Interviewer: The target is the tRNA threonylcarbamoyladenosine biosynthesis protein TsaE from Desulfobulbaceae, and the binder is a minibinder of 85 residues.
Target sequence: MILSPGSAAETARLGRRLGALCRPGDVLLLAGDLGAGKTTLAGWIARGLGVPDQYHITSPSFALLHEYPGRVPFYHMDCYRLAGEEDVEAAGLTEYMEGSGVCAIEWPGRLGSLRPSDCLEIRLEAAGGEARRITLTAHGRSWQERLRQLAAGGSGPSPVQGG
Starting binder sequence: MSIEELREKRRRLWRRIQELLREFFRKFTEPKEVRVRVNGKWYIIRFENGALQIDIDAYLKMSDKEQVEYLEKIIEKLEELIREQ

Structure prediction before any mutation:
Amino acid sequence: MILSPGSAAETARLGRRLGALCRPGDVLLLAGDLGAGKTTLAGWIARGLGVPDQYHITSPSFALLHEYPGRVPFYHMDCYRLAGEEDVEAAGLTEYMEGSGVCAIEWPGRLGSLRPSDCLEIRLEAAGGEARRITLTAHGRSWQERLRQLAAGGSGPSPVQGG
Amino acid sequence: MSIEELREKRRRLWRRIQELLREFFRKFTEPKEVRVRVNGKWYIIRFENGALQIDIDAYLKMSDKEQVEYLEKIIEKLEELIREQ
Repeated sequence: MILSPGSAAETARLGRRLGALCRPGDVLLLAGDLGAGKTTLAGWIARGLGVPDQYHITSPSFALLHEYPGRVPFYHMDCYRLAGEEDVEAAGLTEYMEGSGVCAIEWPGRLGSLRPSDCLEIRLEAAGGEARRITLTAHGRSWQERLRQLAAGGSGPSPVQGG
Repeated sequence: MSIEELREKRRRLWRRIQELLREFFRKFTEPKEVRVRVNGKWYIIRFENGALQIDIDAYLKMSDKEQVEYLEKIIEKLEELIREQ
């Protein structure tokens, strides 16, 4: 499913809707180049999960992972510093992905074969200004119906409805 | 201990750390800092804002055995801090 939010506000609404659809044990893979808005989208997903506004969602530096309180724990991970799956396993990240919280993982290409077979991949690409092209890919079964629900409620973040 | 057994133990230690961090952050609102020694070197460990903060680059350079020792010592420090109040 491809969405084309034209503004930061539309991207924020998409993030909050994705967070509202999250369930215990979900893994969200946030892919895209540096500056594509991955951490910002993770923050809006956290809001949709009910993470209170006083918690600032920032990319984990030196910690690899931040835990935030929501409907279930929200884990925000950044694999940029990891060379590959051996490092992912050594850093304990698989234990969080197998748990009952929601994991949002930046730079998921570093996961290699440790990528969960059931997850949502969210690819962000800049499309000029605040506009984004966001590709949502359901791996496995968990997100297939939820993406249909997101599309059916499609007067929201994207596509832009004609006037 | 085989490499596979060390890696399995490392997974159990990370699960234990996850449990202890939840208990720690329920009890403590201010940052805490401790030191652990592994293979003759000192490492600073910080507990702040719901996160275990470590020098990840240094950790990833450790052998499997050193990583297990490092995590065991983090667990000891967390248990000590939780017991103190």
The structures and the binding effects discussed here are all computed, judged from predicted complexes and never measured. The first mutant is Arg11Trp, in the binder's first helix. How does it do?

Designer: Predicted binding is weaker with Arg11Trp, so the starting design remains the current lead. Arg11 forms a salt bridge with the target's Glu89 and packs against Glu95. Trp11 still packs on Glu95 and gains a hydrogen bond to it, but the salt bridge is gone. A likely reason is that tryptophan carries no positive charge to offer these two acids.

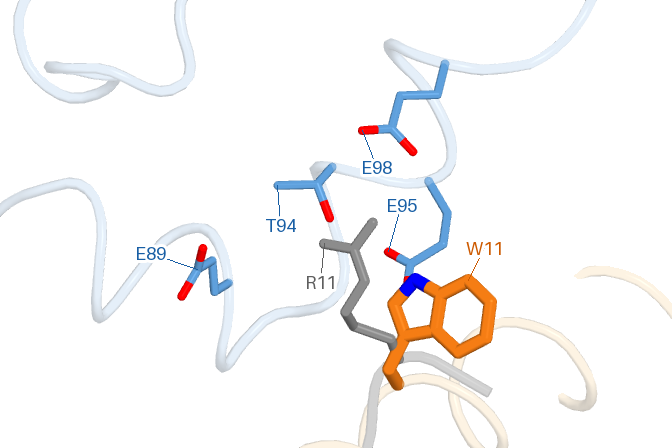
Close-up of Arg11Trp, with the old side chain in gray, the new one in orange and the target's Glu89, Thr94, Glu95 and Glu98 in blue. Each close-up shows one of several predicted models, with close polar atoms joined by dashes; the description keeps to bonds found in a majority of the models.

Interviewer: Next come two changes together: Trp14Tyr in helix 1 and Ala51Asn in the third strand.

Designer: With Trp14Tyr/Ala51Asn, the modelled interface deteriorates, and neither change is kept. On paper the contacts look healthy. Tyr14 keeps the hydrogen bond to the backbone of Ala90 and the packing on Ala91 and Gly92, and adds Leu64. Asn51 still packs on His66 and gains hydrogen bonds to His66 and Tyr68. The contacts therefore don't explain the drop, and the pair can't be separated.

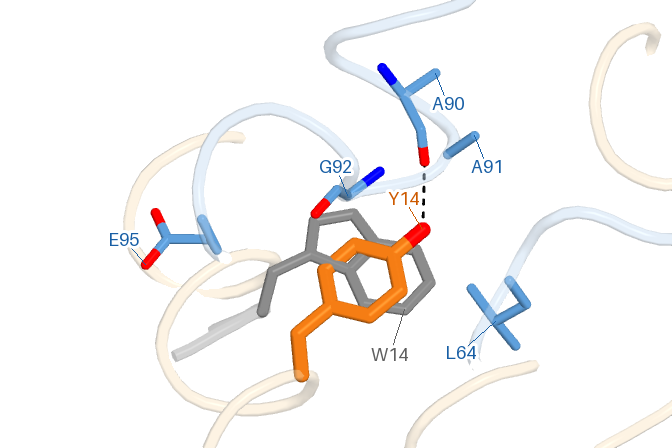
Close-up of Trp14Tyr, with the target's Leu64, Ala90, Ala91, Gly92 and Glu95.

Interviewer: Then Gln18Lys in helix 1, joined by Gly50Gln in the loop just before strand 3.

Designer: The modelled interaction gets stronger, and Gln18Lys/Gly50Gln becomes the current lead. Lys18 packs on the target's Tyr96, just as Gln18 did. The clearer difference is at position 50: glycine hardly meets Glu67, while Gln50 lies against Tyr55 and Tyr68. Elsewhere, Arg11 loses its packing on Glu95. Glutamine probably helps by supplying a side chain where glycine has none, though the two changes came together and the credit can't be divided.

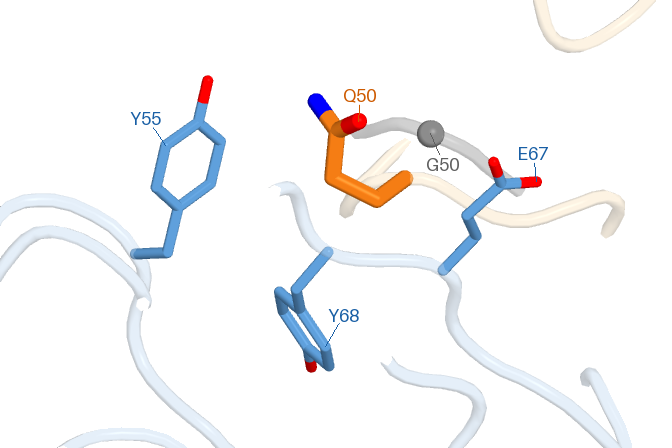
Close-up of Gly50Gln, with the target's Tyr55, Glu67 and Tyr68.

Interviewer: On that lead, what do Arg11Lys in helix 1 and Tyr59Ser in helix 2 do?

Designer: Arg11Lys/Tyr59Ser is computed to be strongly unfavorable, so both are dropped. Arg11's salt bridge with Glu89 shrinks to a faint contact from Lys11. Tyr59 packs on Ala90 and hydrogen-bonds to its backbone, whereas Ser59 has no lasting contact with the target. Serine is probably too small to replace the aromatic ring, but this mutant doesn't show how much of the loss belongs to each position.

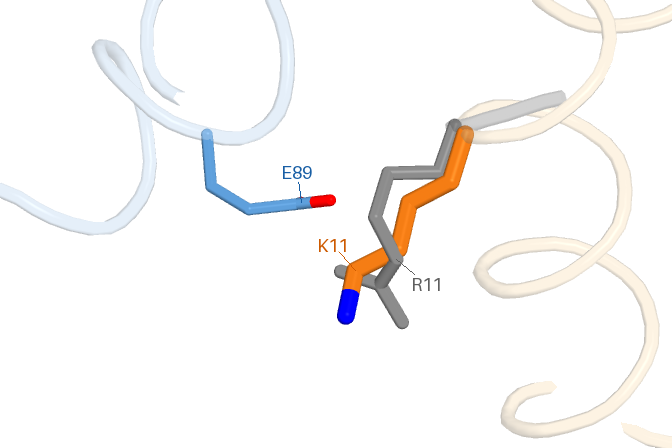
Close-up of Arg11Lys, with the target's Glu89.

Interviewer: Now Arg37Lys in the first strand, together with Asp64Tyr in helix 3.

Designer: Predicted affinity rises, and Arg37Lys/Asp64Tyr joins the earlier two changes in the current lead. Position 37 has no steady target contact before or after. Asp64 has none either, but Tyr64 hydrogen-bonds to the target's Glu86. Arg7 also gains a salt bridge with Glu89, and Arg11 one with Glu95. One plausible reason is that removing an acid near an acidic part of the target eases repulsion, although the two changes weren't tested apart.

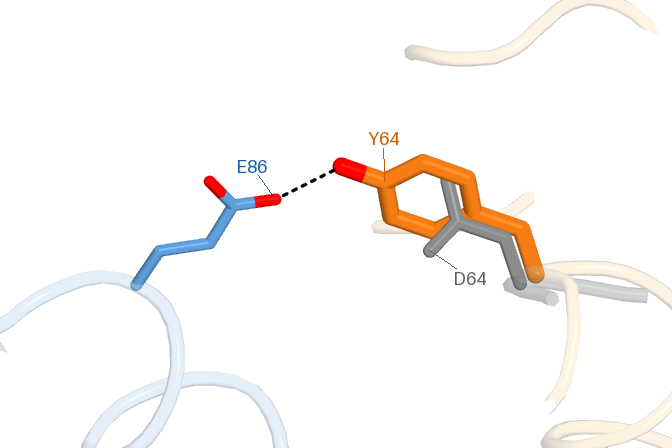
Close-up of Asp64Tyr, with the target's Glu86.

Interviewer: Leu60Phe puts a larger hydrophobic residue in helix 2. What happens?

Designer: Predicted binding is much weaker, and Leu60 stays. Leu60 packs on the target's Asp87. Phe60 touches more, reaching Leu82, Ala90 and Ala91 as well as Asp87, so a count of neighbors would point the wrong way. The bulkier ring may fit poorly here, but the contacts themselves don't show why.

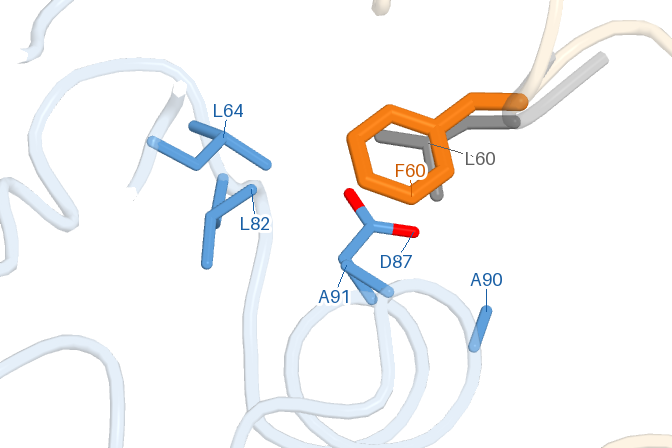
Close-up of Leu60Phe, with the target's Leu64, Leu82, Asp87, Ala90 and Ala91.

Interviewer: And Arg46Lys, in the second strand?

Designer: It leaves predicted affinity about where it was, so the current lead is unchanged. Neither Arg46 nor Lys46 makes a steady contact with the target. Swapping one positive residue for another away from the modelled contacts would be expected to matter little.

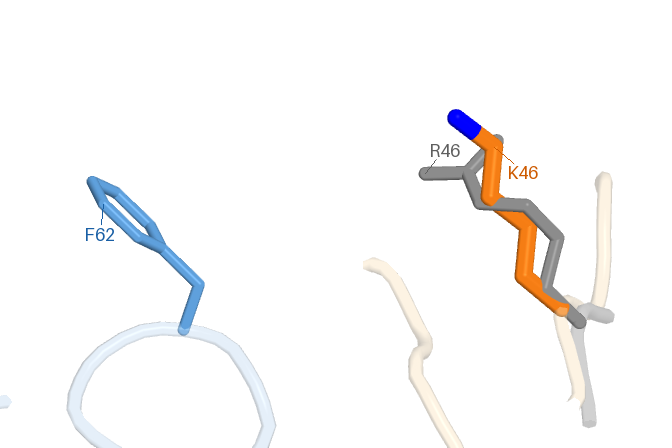
Close-up of Arg46Lys, with the target's Phe62.

Interviewer: The next mutant pairs Arg22Lys, toward the end of helix 1, with Gln53Phe in strand 3.

Designer: For Arg22Lys/Gln53Phe, the modelled interaction gets weaker, and the lead stands. Arg22 has a salt bridge with Glu67 and a hydrogen bond to Tyr75; Lys22 only packs on Glu67. Phe53 keeps Gln53's packing on Ala63 and adds Phe62. Arg11 also loses its salt bridge with Glu95. The lost polar contacts may contribute, but the pair leaves open which change is responsible.

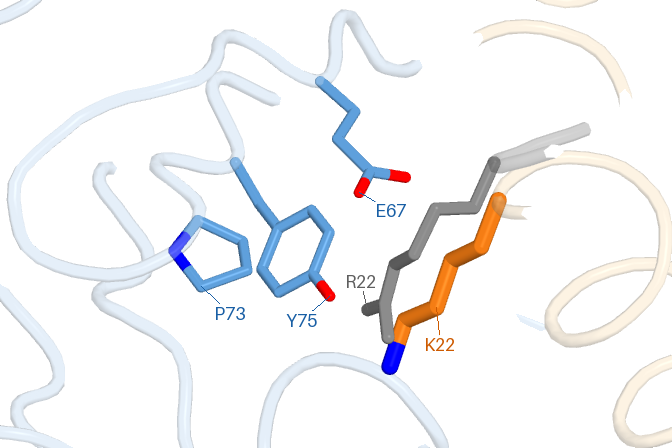
Close-up of Arg22Lys, with the target's Glu67, Pro73 and Tyr75.

Interviewer: Position 53 comes up again, this time as Gln53Leu, alongside Ile56Ala at the start of helix 2.

Designer: The modelled interface deteriorates badly with Gln53Leu/Ile56Ala, and neither is carried forward. Leu53 packs on Ala63 as Gln53 does. Ile56 packs on both Leu64 and Arg81, while Ala56 keeps only Leu64. Tyr64 gains packing on Glu86, which evidently doesn't compensate. Alanine's smaller hydrophobic surface is a reasonable suspect, but Gln53Leu can't be cleared.

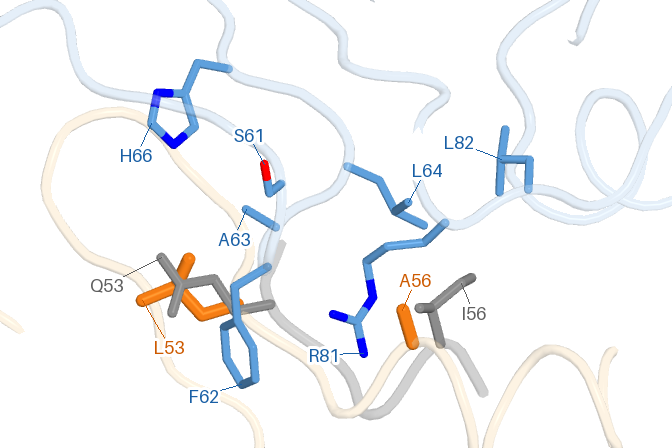
Close-up of Gln53Leu and Ile56Ala, with the target's Ser61, Phe62, Ala63, Leu64, His66, Arg81 and Leu82.

Interviewer: Tyr59Phe removes only a hydroxyl group from helix 2. Does that matter?

Designer: Hardly, by this prediction: binding is computed to be about the same, and the lead keeps Tyr59. The tyrosine's hydrogen bond to the backbone of Ala90 disappears, and its packing on Ala90 thins to a light touch. Both residues are aromatic and similar in size, which may be why so little changes.

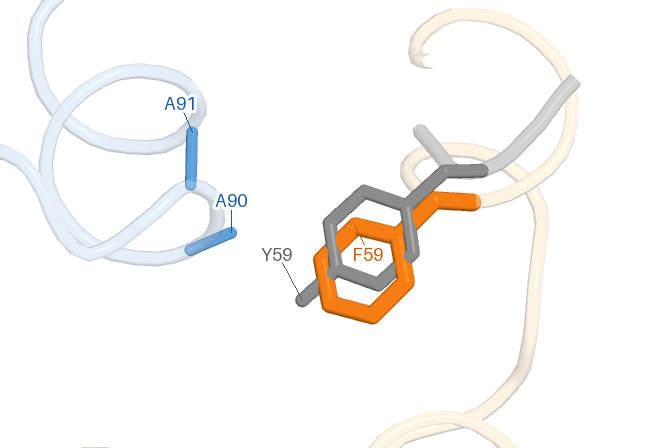
Close-up of Tyr59Phe, with the target's Ala90 and Ala91.

Interviewer: Arg15Met in helix 1 comes next, with Leu60Asp in helix 2.

Designer: Arg15Met/Leu60Asp is computed to be highly unfavorable, and the lead is untouched. In the lead, Arg15 packs on Glu95 and forms a salt bridge with it, while Leu60 packs on Asp87. The mutant's predicted placement on the target is too uncertain for its new contacts to be read. Charge offers a likely reason: one change removes a positive partner for Glu95, and the other sets an acid near Asp87. Their shares can't be told apart.

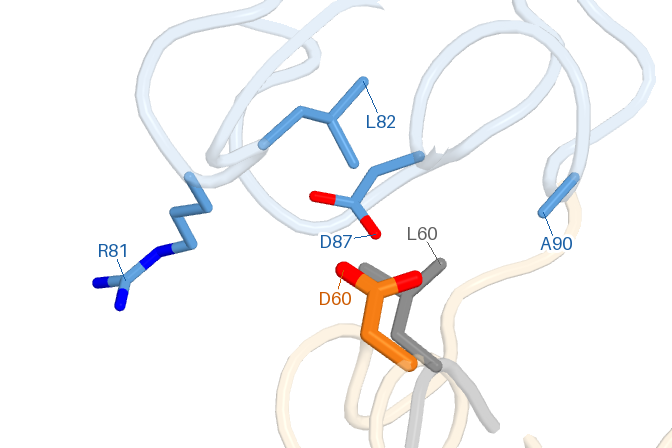
Close-up of Leu60Asp, with the target's Arg81, Leu82, Asp87 and Ala90.

Interviewer: What about Leu52Met, a swap between two hydrophobic residues in strand 3?

Designer: The modelled interface improves, and Leu52Met enters the current lead beside the four earlier changes. The contacts don't explain it. Leu52 only grazes the target's Ala63, and Met52 does the same. Meanwhile Arg22 loses both its salt bridge with Glu67 and its hydrogen bond to Tyr75. The gain is best taken as a prediction without a visible cause.

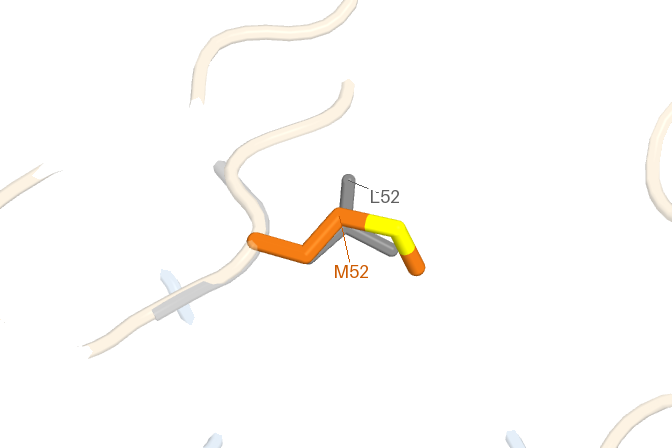
Close-up of Leu52Met, with no target residue close enough to be drawn.

Interviewer: Tyr59Phe returns on this new lead, now with Arg15Asn in helix 1.

Designer: Predicted affinity falls for Arg15Asn/Tyr59Phe, so both are left out. Arg15's packing and salt bridge with Glu95 dwindle to a slight contact from Asn15, and Phe59 only brushes Ala90 and Ala91. Lys18 also loses a hydrogen bond to the backbone of Glu95. Gains elsewhere don't offset this: Arg22 recovers its contacts with Glu67 and Tyr75, and Ile56 packs on Arg81. Since Tyr59Phe alone was nearly neutral on an earlier lead, the lost charge at position 15 is the likelier cause, though not an isolated one.

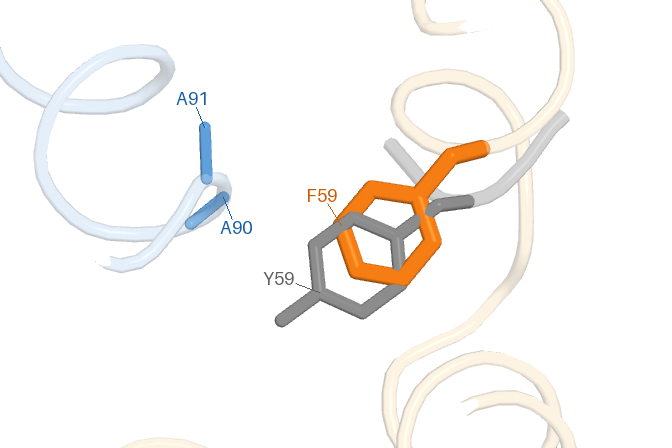
Close-up of Tyr59Phe in this mutant, with the target's Ala90 and Ala91.

Interviewer: Arg22Lys was tried earlier with a partner. How does it fare alone?

Designer: It makes no real difference to predicted binding, and Arg22 stays. In the current lead, Arg22 makes only light contact with Glu67 and Pro73, and Lys22 lightly touches Glu67. With the positive charge kept and little contact to lose, a flat result is unsurprising.

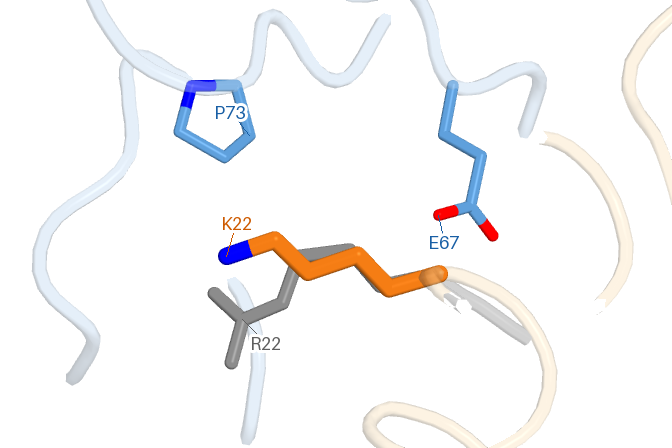
Close-up of Arg22Lys on the later lead, with the target's Glu67 and Pro73.

Interviewer: Two changes in helix 1 now: Lys18Glu, which reverses a charge, and Leu21Lys.

Designer: Predicted binding is far weaker with Lys18Glu/Leu21Lys, and the lead holds. Lys18 packs on Glu95 and Tyr96 and hydrogen-bonds to the backbone of Glu95. Glu18 keeps Tyr96 and gains a hydrogen bond to Tyr75, but loses its contacts with Glu95. Lys21 adds a hydrogen bond to Tyr96, while Gln50 loses one to the backbone of Glu67. Repulsion between Glu18 and the target's Glu95 is a likely factor, though Leu21Lys may also contribute.

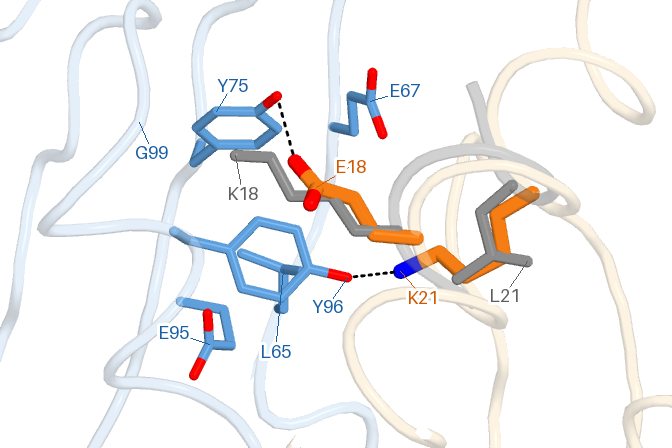
Close-up of Lys18Glu and Leu21Lys, with the target's Leu65, Glu67, Tyr75, Glu95, Tyr96 and Gly99.

Interviewer: Gln50Asn shortens the loop side chain but keeps its chemistry. Is that enough?

Designer: Not according to the model: the interaction gets weaker, and Gln50 is retained. Asn50 still packs on Tyr55, and it keeps both the backbone-to-backbone hydrogen bond with Glu67 and the one its side chain makes to that backbone. What it loses is the packing on Tyr68, even as Arg22 regains a hydrogen bond to Tyr75. The shorter side chain probably covers less of the tyrosine surface.

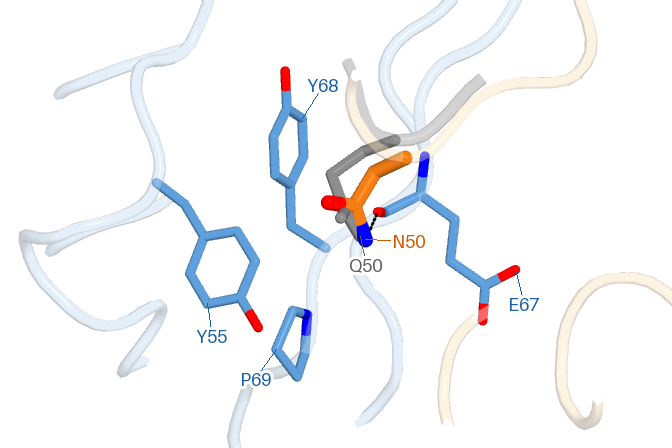
Close-up of Gln50Asn, with the target's Tyr55, Glu67, Tyr68 and Pro69.

Interviewer: Finally, Lys18Glu without its earlier partner.

Designer: On its own, Lys18Glu is computed to be severely unfavorable, so Lys18 remains. Glu18 packs on Tyr96 but again loses both the packing on Glu95 and the hydrogen bond to its backbone. Ile56 gains packing on Arg81, without rescuing the result. This mutant shows that the charge reversal is enough for a large predicted loss, which fits repulsion from Glu95.

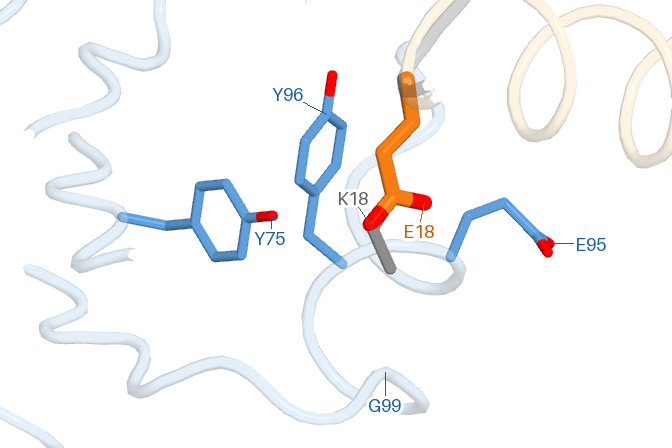
Close-up of Lys18Glu alone, with the target's Tyr75, Glu95, Tyr96 and Gly99.

Interviewer: Which design is the overall best, then?

Designer: It is the lead carrying Gln18Lys/Gly50Gln/Arg37Lys/Leu52Met/Asp64Tyr, with predicted binding far stronger than the starting design's.
Final binder sequence: MSIEELREKRRRLWRRIKELLREFFRKFTEPKEVRVKVNGKWYIIRFENQAMQIDIDAYLKMSYKEQVEYLEKIIEKLEELIREQ

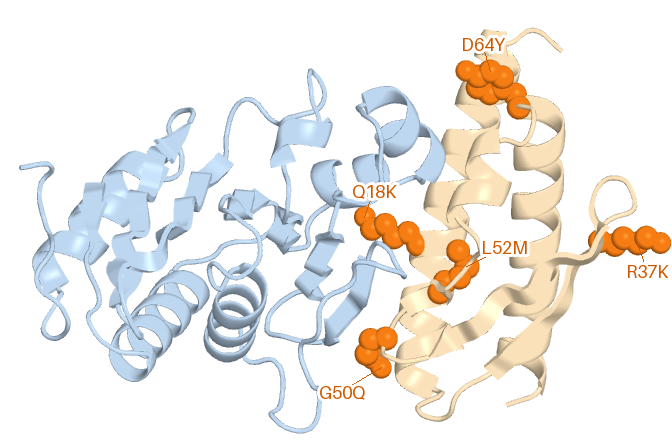
The whole final complex, with the target in pale blue, the binder in pale orange and the side chains that differ from the start as orange spheres.

Interviewer: What does this target want from a binder?

Designer: The predictions favor positive charge along helix 1, facing the target's Glu89 and Glu95. Arginine suits position 11, where tryptophan alone is worse, and probably position 15, though its replacements were tested only in pairs. Lysine suits position 18; glutamate there is the clearest thing to avoid.

Beside that charge, the interface needs well-fitted packing. Leucine is favored at position 60, where phenylalanine costs a lot despite touching more. Position 59 seems to want an aromatic ring, with tyrosine and phenylalanine nearly equal. Trp14, Gln53 and Ile56 are sensible to keep, but their evidence comes from paired changes.

At position 50, glutamine is preferred to asparagine for reaching the target's Tyr55 and Tyr68. Tyr64 looks useful near Glu86, although it arrived with Arg37Lys. Met52 is favored without a clear reason. Positions 22 and 46 accept either arginine or lysine with little predicted effect.

Above all, the predictions advise against placing acids near the target's own acids, and against assuming that more contacts mean stronger binding.